Fitting a nanobody to a SWIB domain

The chemical problem at this site is that aromatic rings and methionines share a mostly helical surface with threonines, lysines and arginines. A binder has to cover the greasy parts without stranding polar groups away from water. The target is a SWIB domain-containing protein from Verrucomicrobiota, and the binder is a 113-residue nanobody.

Target sequence: MGEESSQTKTKRQPSAAFSKPVQPDEKLAAIIGHEPLPRTEITRKLWEYIRSHNLQDPAQKTFIKADDKLKEVFDGRDRVNMFEMTKLVFNHVSK

Starting nanobody: QVQLQESGGGLVQAGGSLRLSCAASGNIVSIYPMGWYRQAPGKEREFVAAIFSDGSTDYADSVKGRFTISRDNAKNTVYLQMNSLKPEDTAVYYCASDEPNYWGQGTQVTVSS

Predicted complex (target, then binder):
């Protein structure tokens, strides 16, 4: 059992468990879609949504101001630090 | 699993400079927000600087104009150039990534007066 060892000398790839697709729930899917995705892709799509909807707080860009959809994922919070956001988001996936 | 490894800390006199490096074990630096945080003894960890996937940056007010975050996407490495260091900059400096919530083990910076 040594799959990703074969294609690479690149140490940048996530582990197989980390790459396994997870299923967004309804609240998260409203933002990133219903397709099961690896955690890295969920985070990438989340930041695309944040940037395209201008959701970073201009006073401190590490804080995210929730729109209506993102507020559902944030358990009703209007503004969270990006690391707390990541913890909240991954409460909205299932294996 | 991604790992973050800080280096470049040390002892420096006030007014001096240090450059911290944070090497990531995976291809994450160009994709996810990367940042530096610090924790002084007896204090909570505080934000220092961040660089986002589009290259934009943000800084804590206390370091603005003195510190510069940058990255080398080909080397998967983030840097913090710290100039005009003050004793209040003394802390353990942590590299962090928003993919998802990874932290390094920290590197000590001590600024003597």
């Amino acid at each position: 059992m040594g799959e990703e060892s074969s294609q690479t000398k690149t140490k940048r790839q996530p582990s197989a468990a980390f790459s396994k697709p997870v299923q967004p729930d309804e609240k998260l899917a409203a933002i990133i879609g219903h397709e099961p995705l690896p955690r890295t892709e969920i985070t990438r799509k989340l930041w695309e949504y944040i940037r395209s909807h201008n959701l970073q707080d201009p006073a401190q860009k590490t804080f995210i101001k929730a729109d209506d959809k993102l507020k559902e994922v944030f358990d009703g919070r209007d503004r969270v630090n990006m690391f707390e956001m990541t913890k909240l988001v991954f409460n909205h996936v299932s294996k | 699993q991604v790992q973050l490894q800080e280096s470049g800390g040390g002892l420096v006199q006030a007014g001096g400079s240090l450059r911290l490096s944070c090497a990531a074990s995976g291809n994450i630096v160009s994709i996810y927000p990367m940042g530096w945080y610090r924790q002084a003894p007896g204090k909570e960890r505080e934000f220092v600087a961040a660089i986002f996937s589009d290259g934009s940056t943000d800084y804590a007010d206390s370091v603005k104009g003195r510190f510069t975050i940058s990255r080398d996407n080909a080397k998967n490495t983030v840097y913090l150039q710290m100039n005009s260091l003050k004793p209040e900059d003394t802390a353990v400096y942590y590299c962090a990534s928003d993919e998802p919530n990874y932290w390094g083990q920290g590197t000590q910076v001590t600024v003597s007066s």

All structures and binding changes here are computed, with nothing measured at the bench. Numbering runs sequentially along each chain instead of following an antibody scheme, and residues belong to the nanobody unless marked as the target's. Each trial makes one mutation in the parent, meaning the best design so far, and is compared with it.

The first trial is D98G, in CDR3. Here the mutation is predicted to keep binding steady. The aspartate hydrogen bonds to target W47 and T86 and rests against target F83, whereas glycine only grazes target F83 and T86. Since those bonds go at no apparent cost, they may only just repay the penalty for pulling a carboxylate out of water. The parent keeps D98.

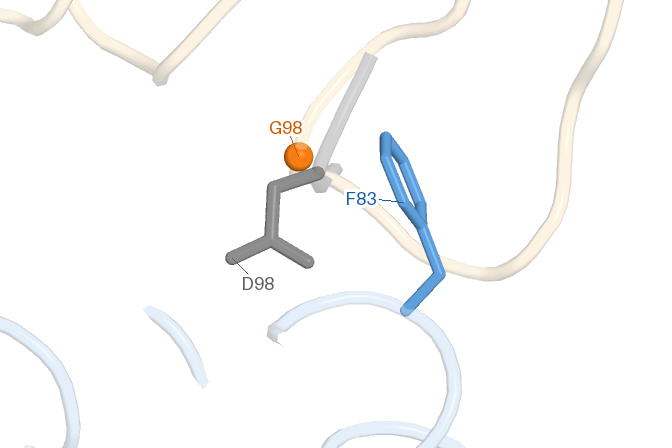
D98G beside target F83, with the old side chain in gray, the new residue in orange and the target in blue. Dashes in these pictures mark polar contacts in a single prediction; the text follows the consensus of the predictions, so the two can differ.

Scoring F52L, in CDR2, suggests much poorer binding to the target. The phenylalanine lies against target W47, K61 and T62, and with leucine there is no reliable placement of the nanobody. Leucine is still hydrophobic but is smaller and has no flat face, so greasiness alone seems insufficient here.

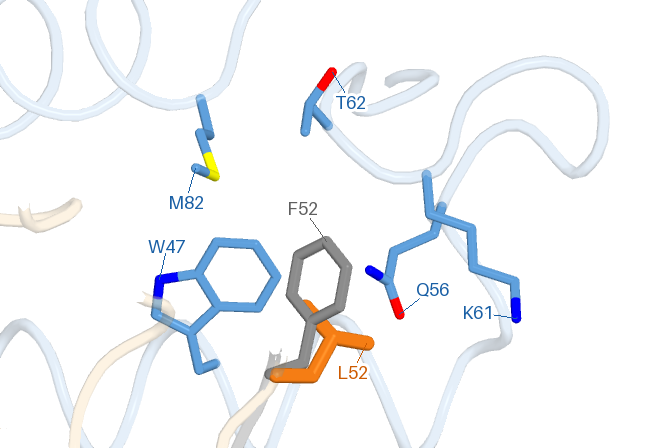
F52L overlaid on the parent's pose, near target W47, K61 and T62.

A note on N101H, in CDR3: predicted binding stays put. The asparagine brushes target F83 and K87, while the histidine, in a shifted pose, brushes target F18. Neither is closely engaged, which may be why the exchange matters so little. It is not carried forward.

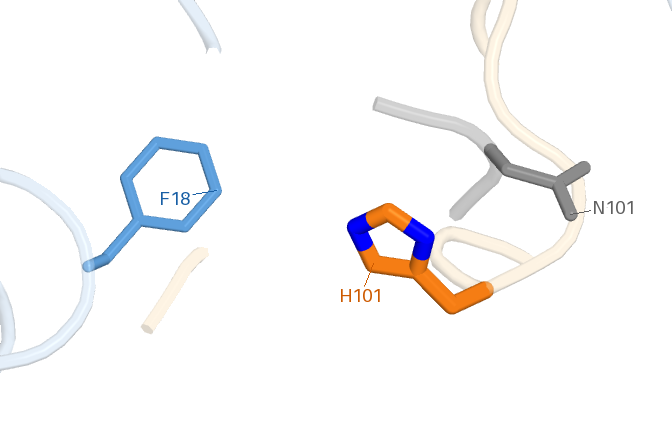
N101H with target F18.

When D58Q is introduced into the parent, modelled binding is weakened. This CDR2 aspartate sits against target loop residues Q60 and K61 and hydrogen bonds to the latter's backbone. The variant has no dependable pose to inspect, but a longer, neutral side chain could plausibly miss a backbone group that a short carboxylate reaches well.

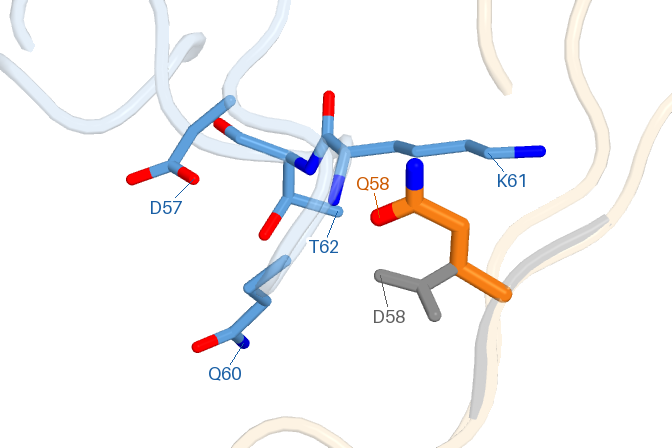
D58Q overlaid on the parent's pose, near target Q60, K61 and T62.

With P33E, in CDR1, the predicted interaction suffers badly. Proline nestles against target W47 and M82, and the glutamate variant cannot be placed with confidence. A likely difficulty is that a compact, rigid, nonpolar ring gives way to a flexible charged chain beside hydrophobic partners.

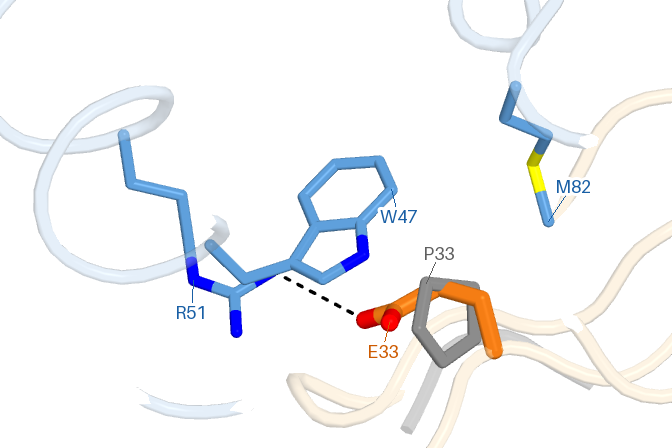
P33E with target W47, R51 and M82.

Back in CDR2, D58A lowers predicted binding. Alanine cannot offer the aspartate's hydrogen bond to the backbone of target K61, and it has less surface to lay against target Q60. No trustworthy pose emerges, so blaming the missing bond remains an inference.

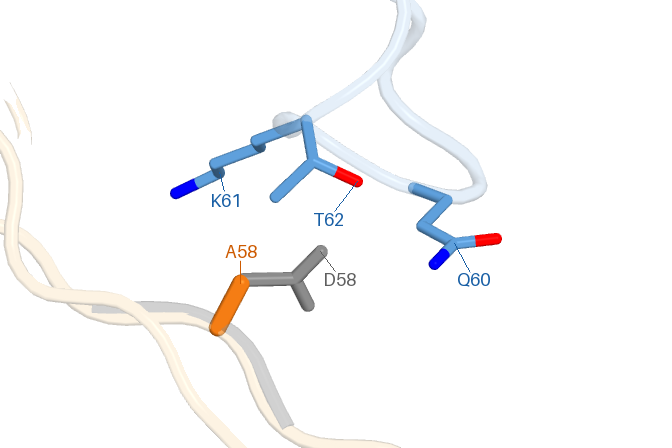
D58A overlaid on the parent's pose, near target Q60, K61 and T62.

Scoring N27M, in CDR1, suggests poorer binding. The asparagine has no consistent contact with the target, and the methionine variant's position on the target is uncertain. The contacts do not explain this result, and the starting design remains the parent.

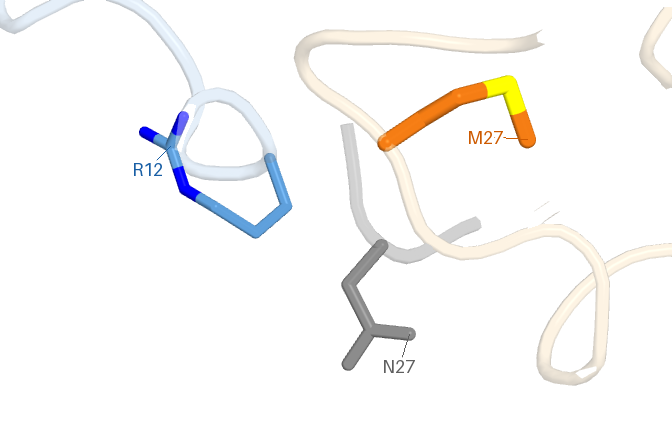
N27M overlaid on the parent's pose, near target R12.

As for D98N, computed binding goes up. Asparagine keeps the hydrogen bonds to target W47 and T86 and, as the pose shifts, adds one to the backbone of target M82. Its packing moves from target F83 to target W47 and M82. An amide can donate to a backbone carbonyl, which a carboxylate cannot, and it is cheaper to bury. That would fit glycine's result too: dropping both charge and bonds breaks even, while dropping only the charge pays. D98N joins the parent.

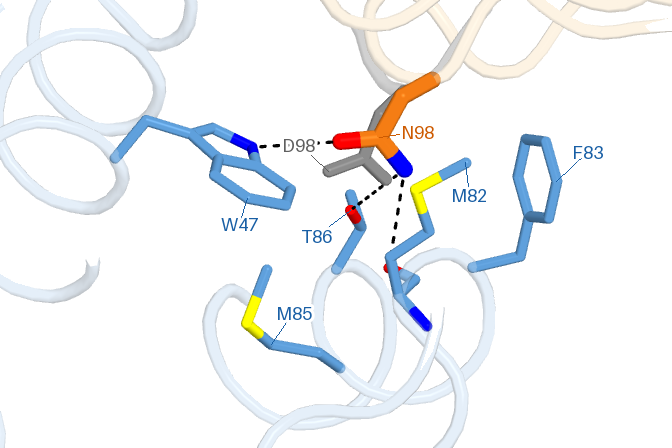
D98N among target W47, M82, F83 and T86.

When F52I goes into this new parent, binding is predicted to be greatly weakened. The ring that met target W47, K61 and T62 is gone, and no convincing pose is found. Isoleucine branches close to the backbone and, like leucine, probably cannot fill the space of a flat ring.

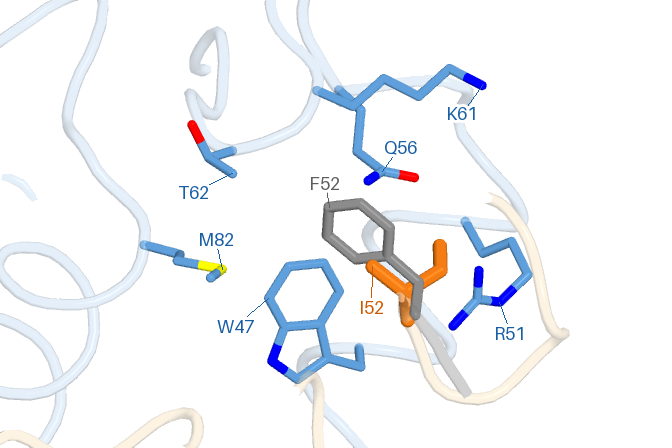
F52I overlaid on the parent's pose, near target W47, K61 and T62.

The interaction between the target and the E99F variant is predicted to benefit. In the parent, this CDR3 glutamate only skims target T43, whereas phenylalanine settles against target T40. Threonine has a methyl group as well as a hydroxyl, so a ring may find useful nonpolar surface where the acid finds little. The parent now carries D98N and E99F.

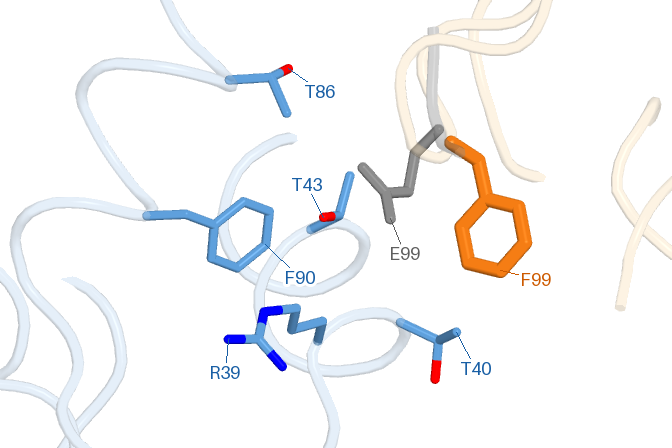
E99F with target R39, T40, T43 and F90.

Next is D58G, and here the mutation lowers modelled binding. The aspartate's packing against target Q60 and K61 and its backbone partner at target K61 are lost, and glycine holds no lasting contact. Y32 picks up packing against target T40, apparently too little to compensate. Together with glutamine and alanine, this suggests that the target loop prefers aspartate's particular reach and chemistry.

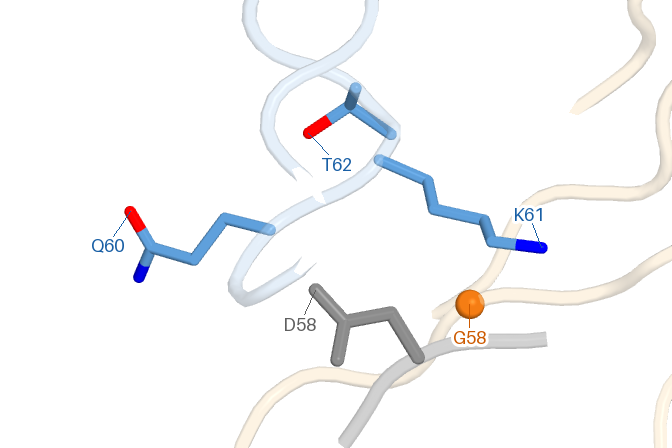
D58G with target Q60, K61 and T62.

Scoring F52L again, now alongside both CDR3 mutations, suggests far poorer binding. As before, replacing the ring that lies on target W47, K61 and T62 leaves the complex without a reliable arrangement. The gains in CDR3 do not seem to make this CDR2 contact dispensable.

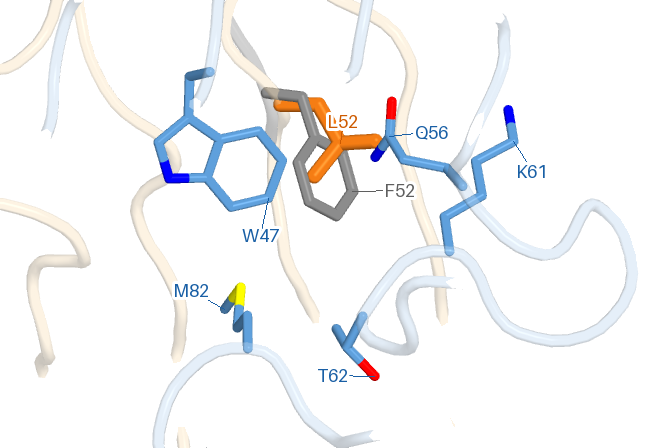
F52L overlaid on the current parent's pose, near target W47, K61 and T62.

A note on Y102V, at the end of CDR3: predicted binding goes up sharply. Neither this parent's tyrosine nor the valine touches the target consistently, and the contact changes are all elsewhere. S53 gains a hydrogen bond to target R51, and F99 gains packing against target F18 and R39. Meanwhile N101 gives up its bond to the backbone of target F83 and its contact with target T86. Perhaps the smaller, branched residue lets CDR3 settle differently, though the contacts do not show how. Y102V is carried forward with D98N and E99F.

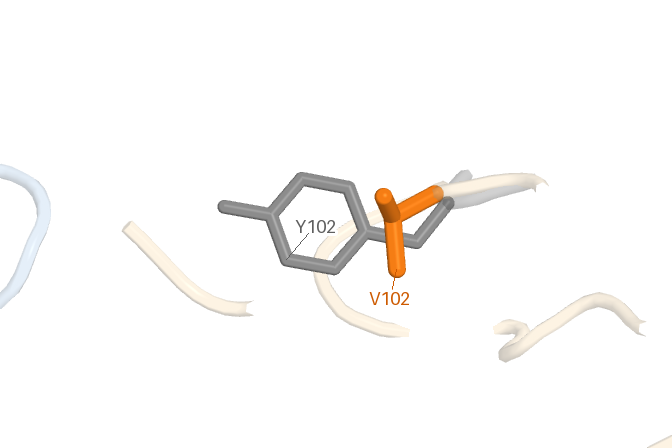
Y102V, with no target residue near enough to draw.

When F52S is introduced into that parent, expected binding is severely weakened. Serine is small and polar, with little to replace the ring's packing against target W47, K61 and T62, and the variant has no credible pose. Aliphatic and polar replacements fare alike, which points to the ring's size and shape.

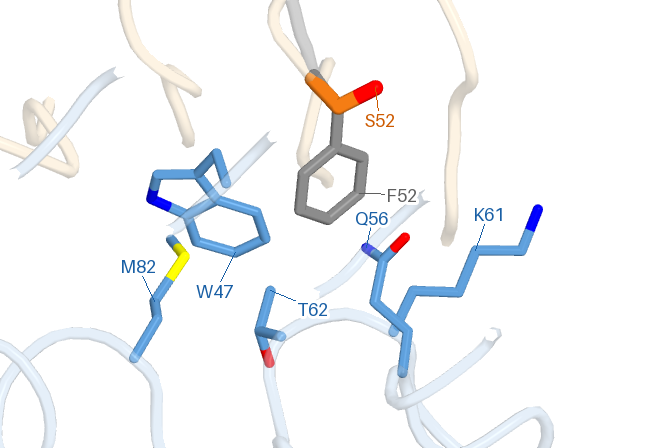
F52S overlaid on the parent's pose, near target W47, K61 and T62.

With Y32F, in CDR1, the modelled interaction is essentially unaffected. Tyrosine hydrogen bonds to the backbone of target T40 and leans on target T43. Phenylalanine lacks the hydroxyl and the bond but lies against both threonines. The added packing may offset the loss, or the bond may be worth little more than one to water. The parent keeps Y32.

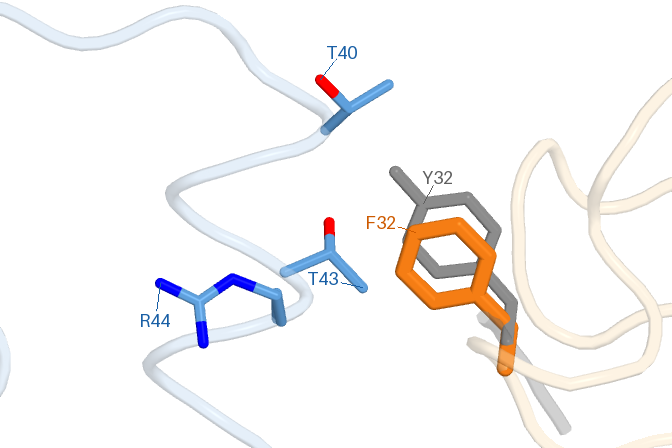
Y32F with target T40, T43 and R44.

P33E then returns in the current parent, where it lowers predicted binding. This time there is a pose to read. Glutamate keeps proline's contacts with target W47 and M82, hydrogen bonds to that tryptophan and forms a salt bridge with target R51. The N98 backbone also gains a bond to target T86, as does N101 to the backbone of target F83. These additions look attractive, but they presumably fail to cover the cost of burying a charge and losing proline's rigidity.

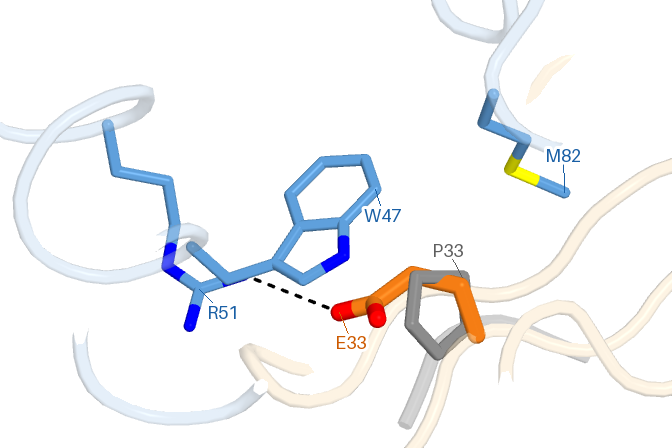
P33E in the current parent, with target W47, R51 and M82.

Scoring S53K, in CDR2, suggests much poorer binding. Serine hydrogen bonds to target R51, while lysine finds no stable partner. Y32 also loses its hold on target T40 and T43, and P33 comes off target W47. In the framework, Y37 now bonds to and rests against target N81, and R45 forms a salt bridge with target E84. A long cation beside an arginine may be repelled or crowded out, tipping the nanobody away from its CDR1 contacts.

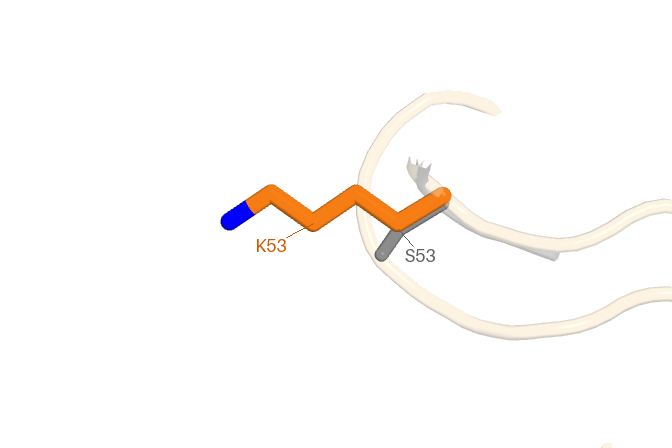
S53K with the parent overlaid on the variant's pose and no target residue near enough to draw.

As for F99I, computed binding goes down steeply. In this parent the phenylalanine spreads across target F18, R39, T40, T43 and F90, of which isoleucine retains only T40. Y32 gains contact with target R44 and N98 with target W47, while F47 loses target Q60. A broad ring seems able to reach the target's aromatics and arginine in a way that a short, branched chain cannot.

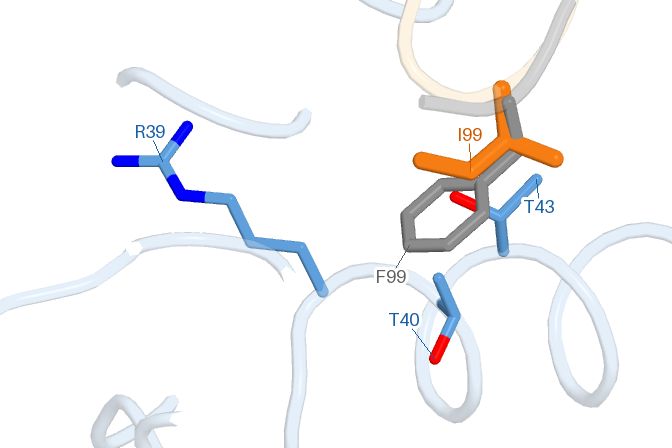
F99I with the parent overlaid on the variant's pose, near target R39, T40 and T43.

The best design overall carries D98N, E99F and Y102V, all in CDR3. It is predicted to bind far better than the starting nanobody, and its interface is modelled with confidence.

Final sequence: QVQLQESGGGLVQAGGSLRLSCAASGNIVSIYPMGWYRQAPGKEREFVAAIFSDGSTDYADSVKGRFTISRDNAKNTVYLQMNSLKPEDTAVYYCASNFPNVWGQGTQVTVSS

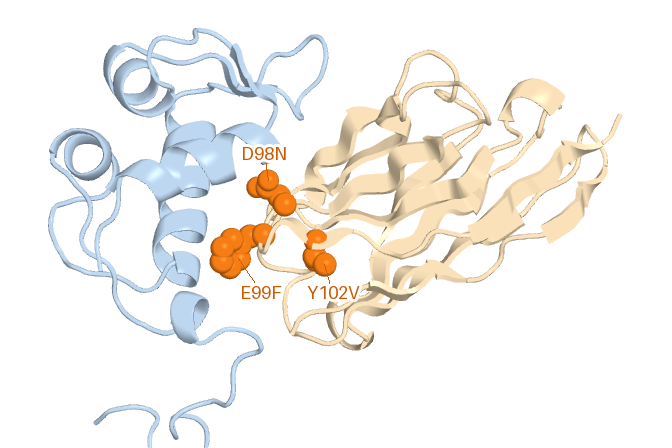
The whole final complex, with the target in pale blue, the nanobody in pale orange and the side chains of N98, F99 and V102 as orange spheres.

For this target, the predictions favor aromatic rings at nanobody positions 52 and 99. F52 covers target W47 and the loop at target K61 and T62, while F99 spans target F18, R39, T40, T43 and F90. At position 98 they favor a neutral amide that can bond to target W47 and T86 and the backbone of target M82. They also favor proline at 33 against target W47 and M82, aspartate at 58 for the backbone of target K61, and a small polar serine at 53 beside target R51. Valine is preferred to tyrosine at 102, apparently indirectly, and either tyrosine or phenylalanine serves at 32. Y37, A96 and W103 surround target F83, F47 meets the target loop and P100 touches target F18, but these positions are untested.

The predictions argue against swapping either key ring for a smaller side chain, even a hydrophobic one, and against replacing D58 or introducing glutamate at 33, lysine at 53 or methionine at 27. Overall they favor close-fitting rings and well-placed polar groups, and an added salt bridge is no guarantee of a better design.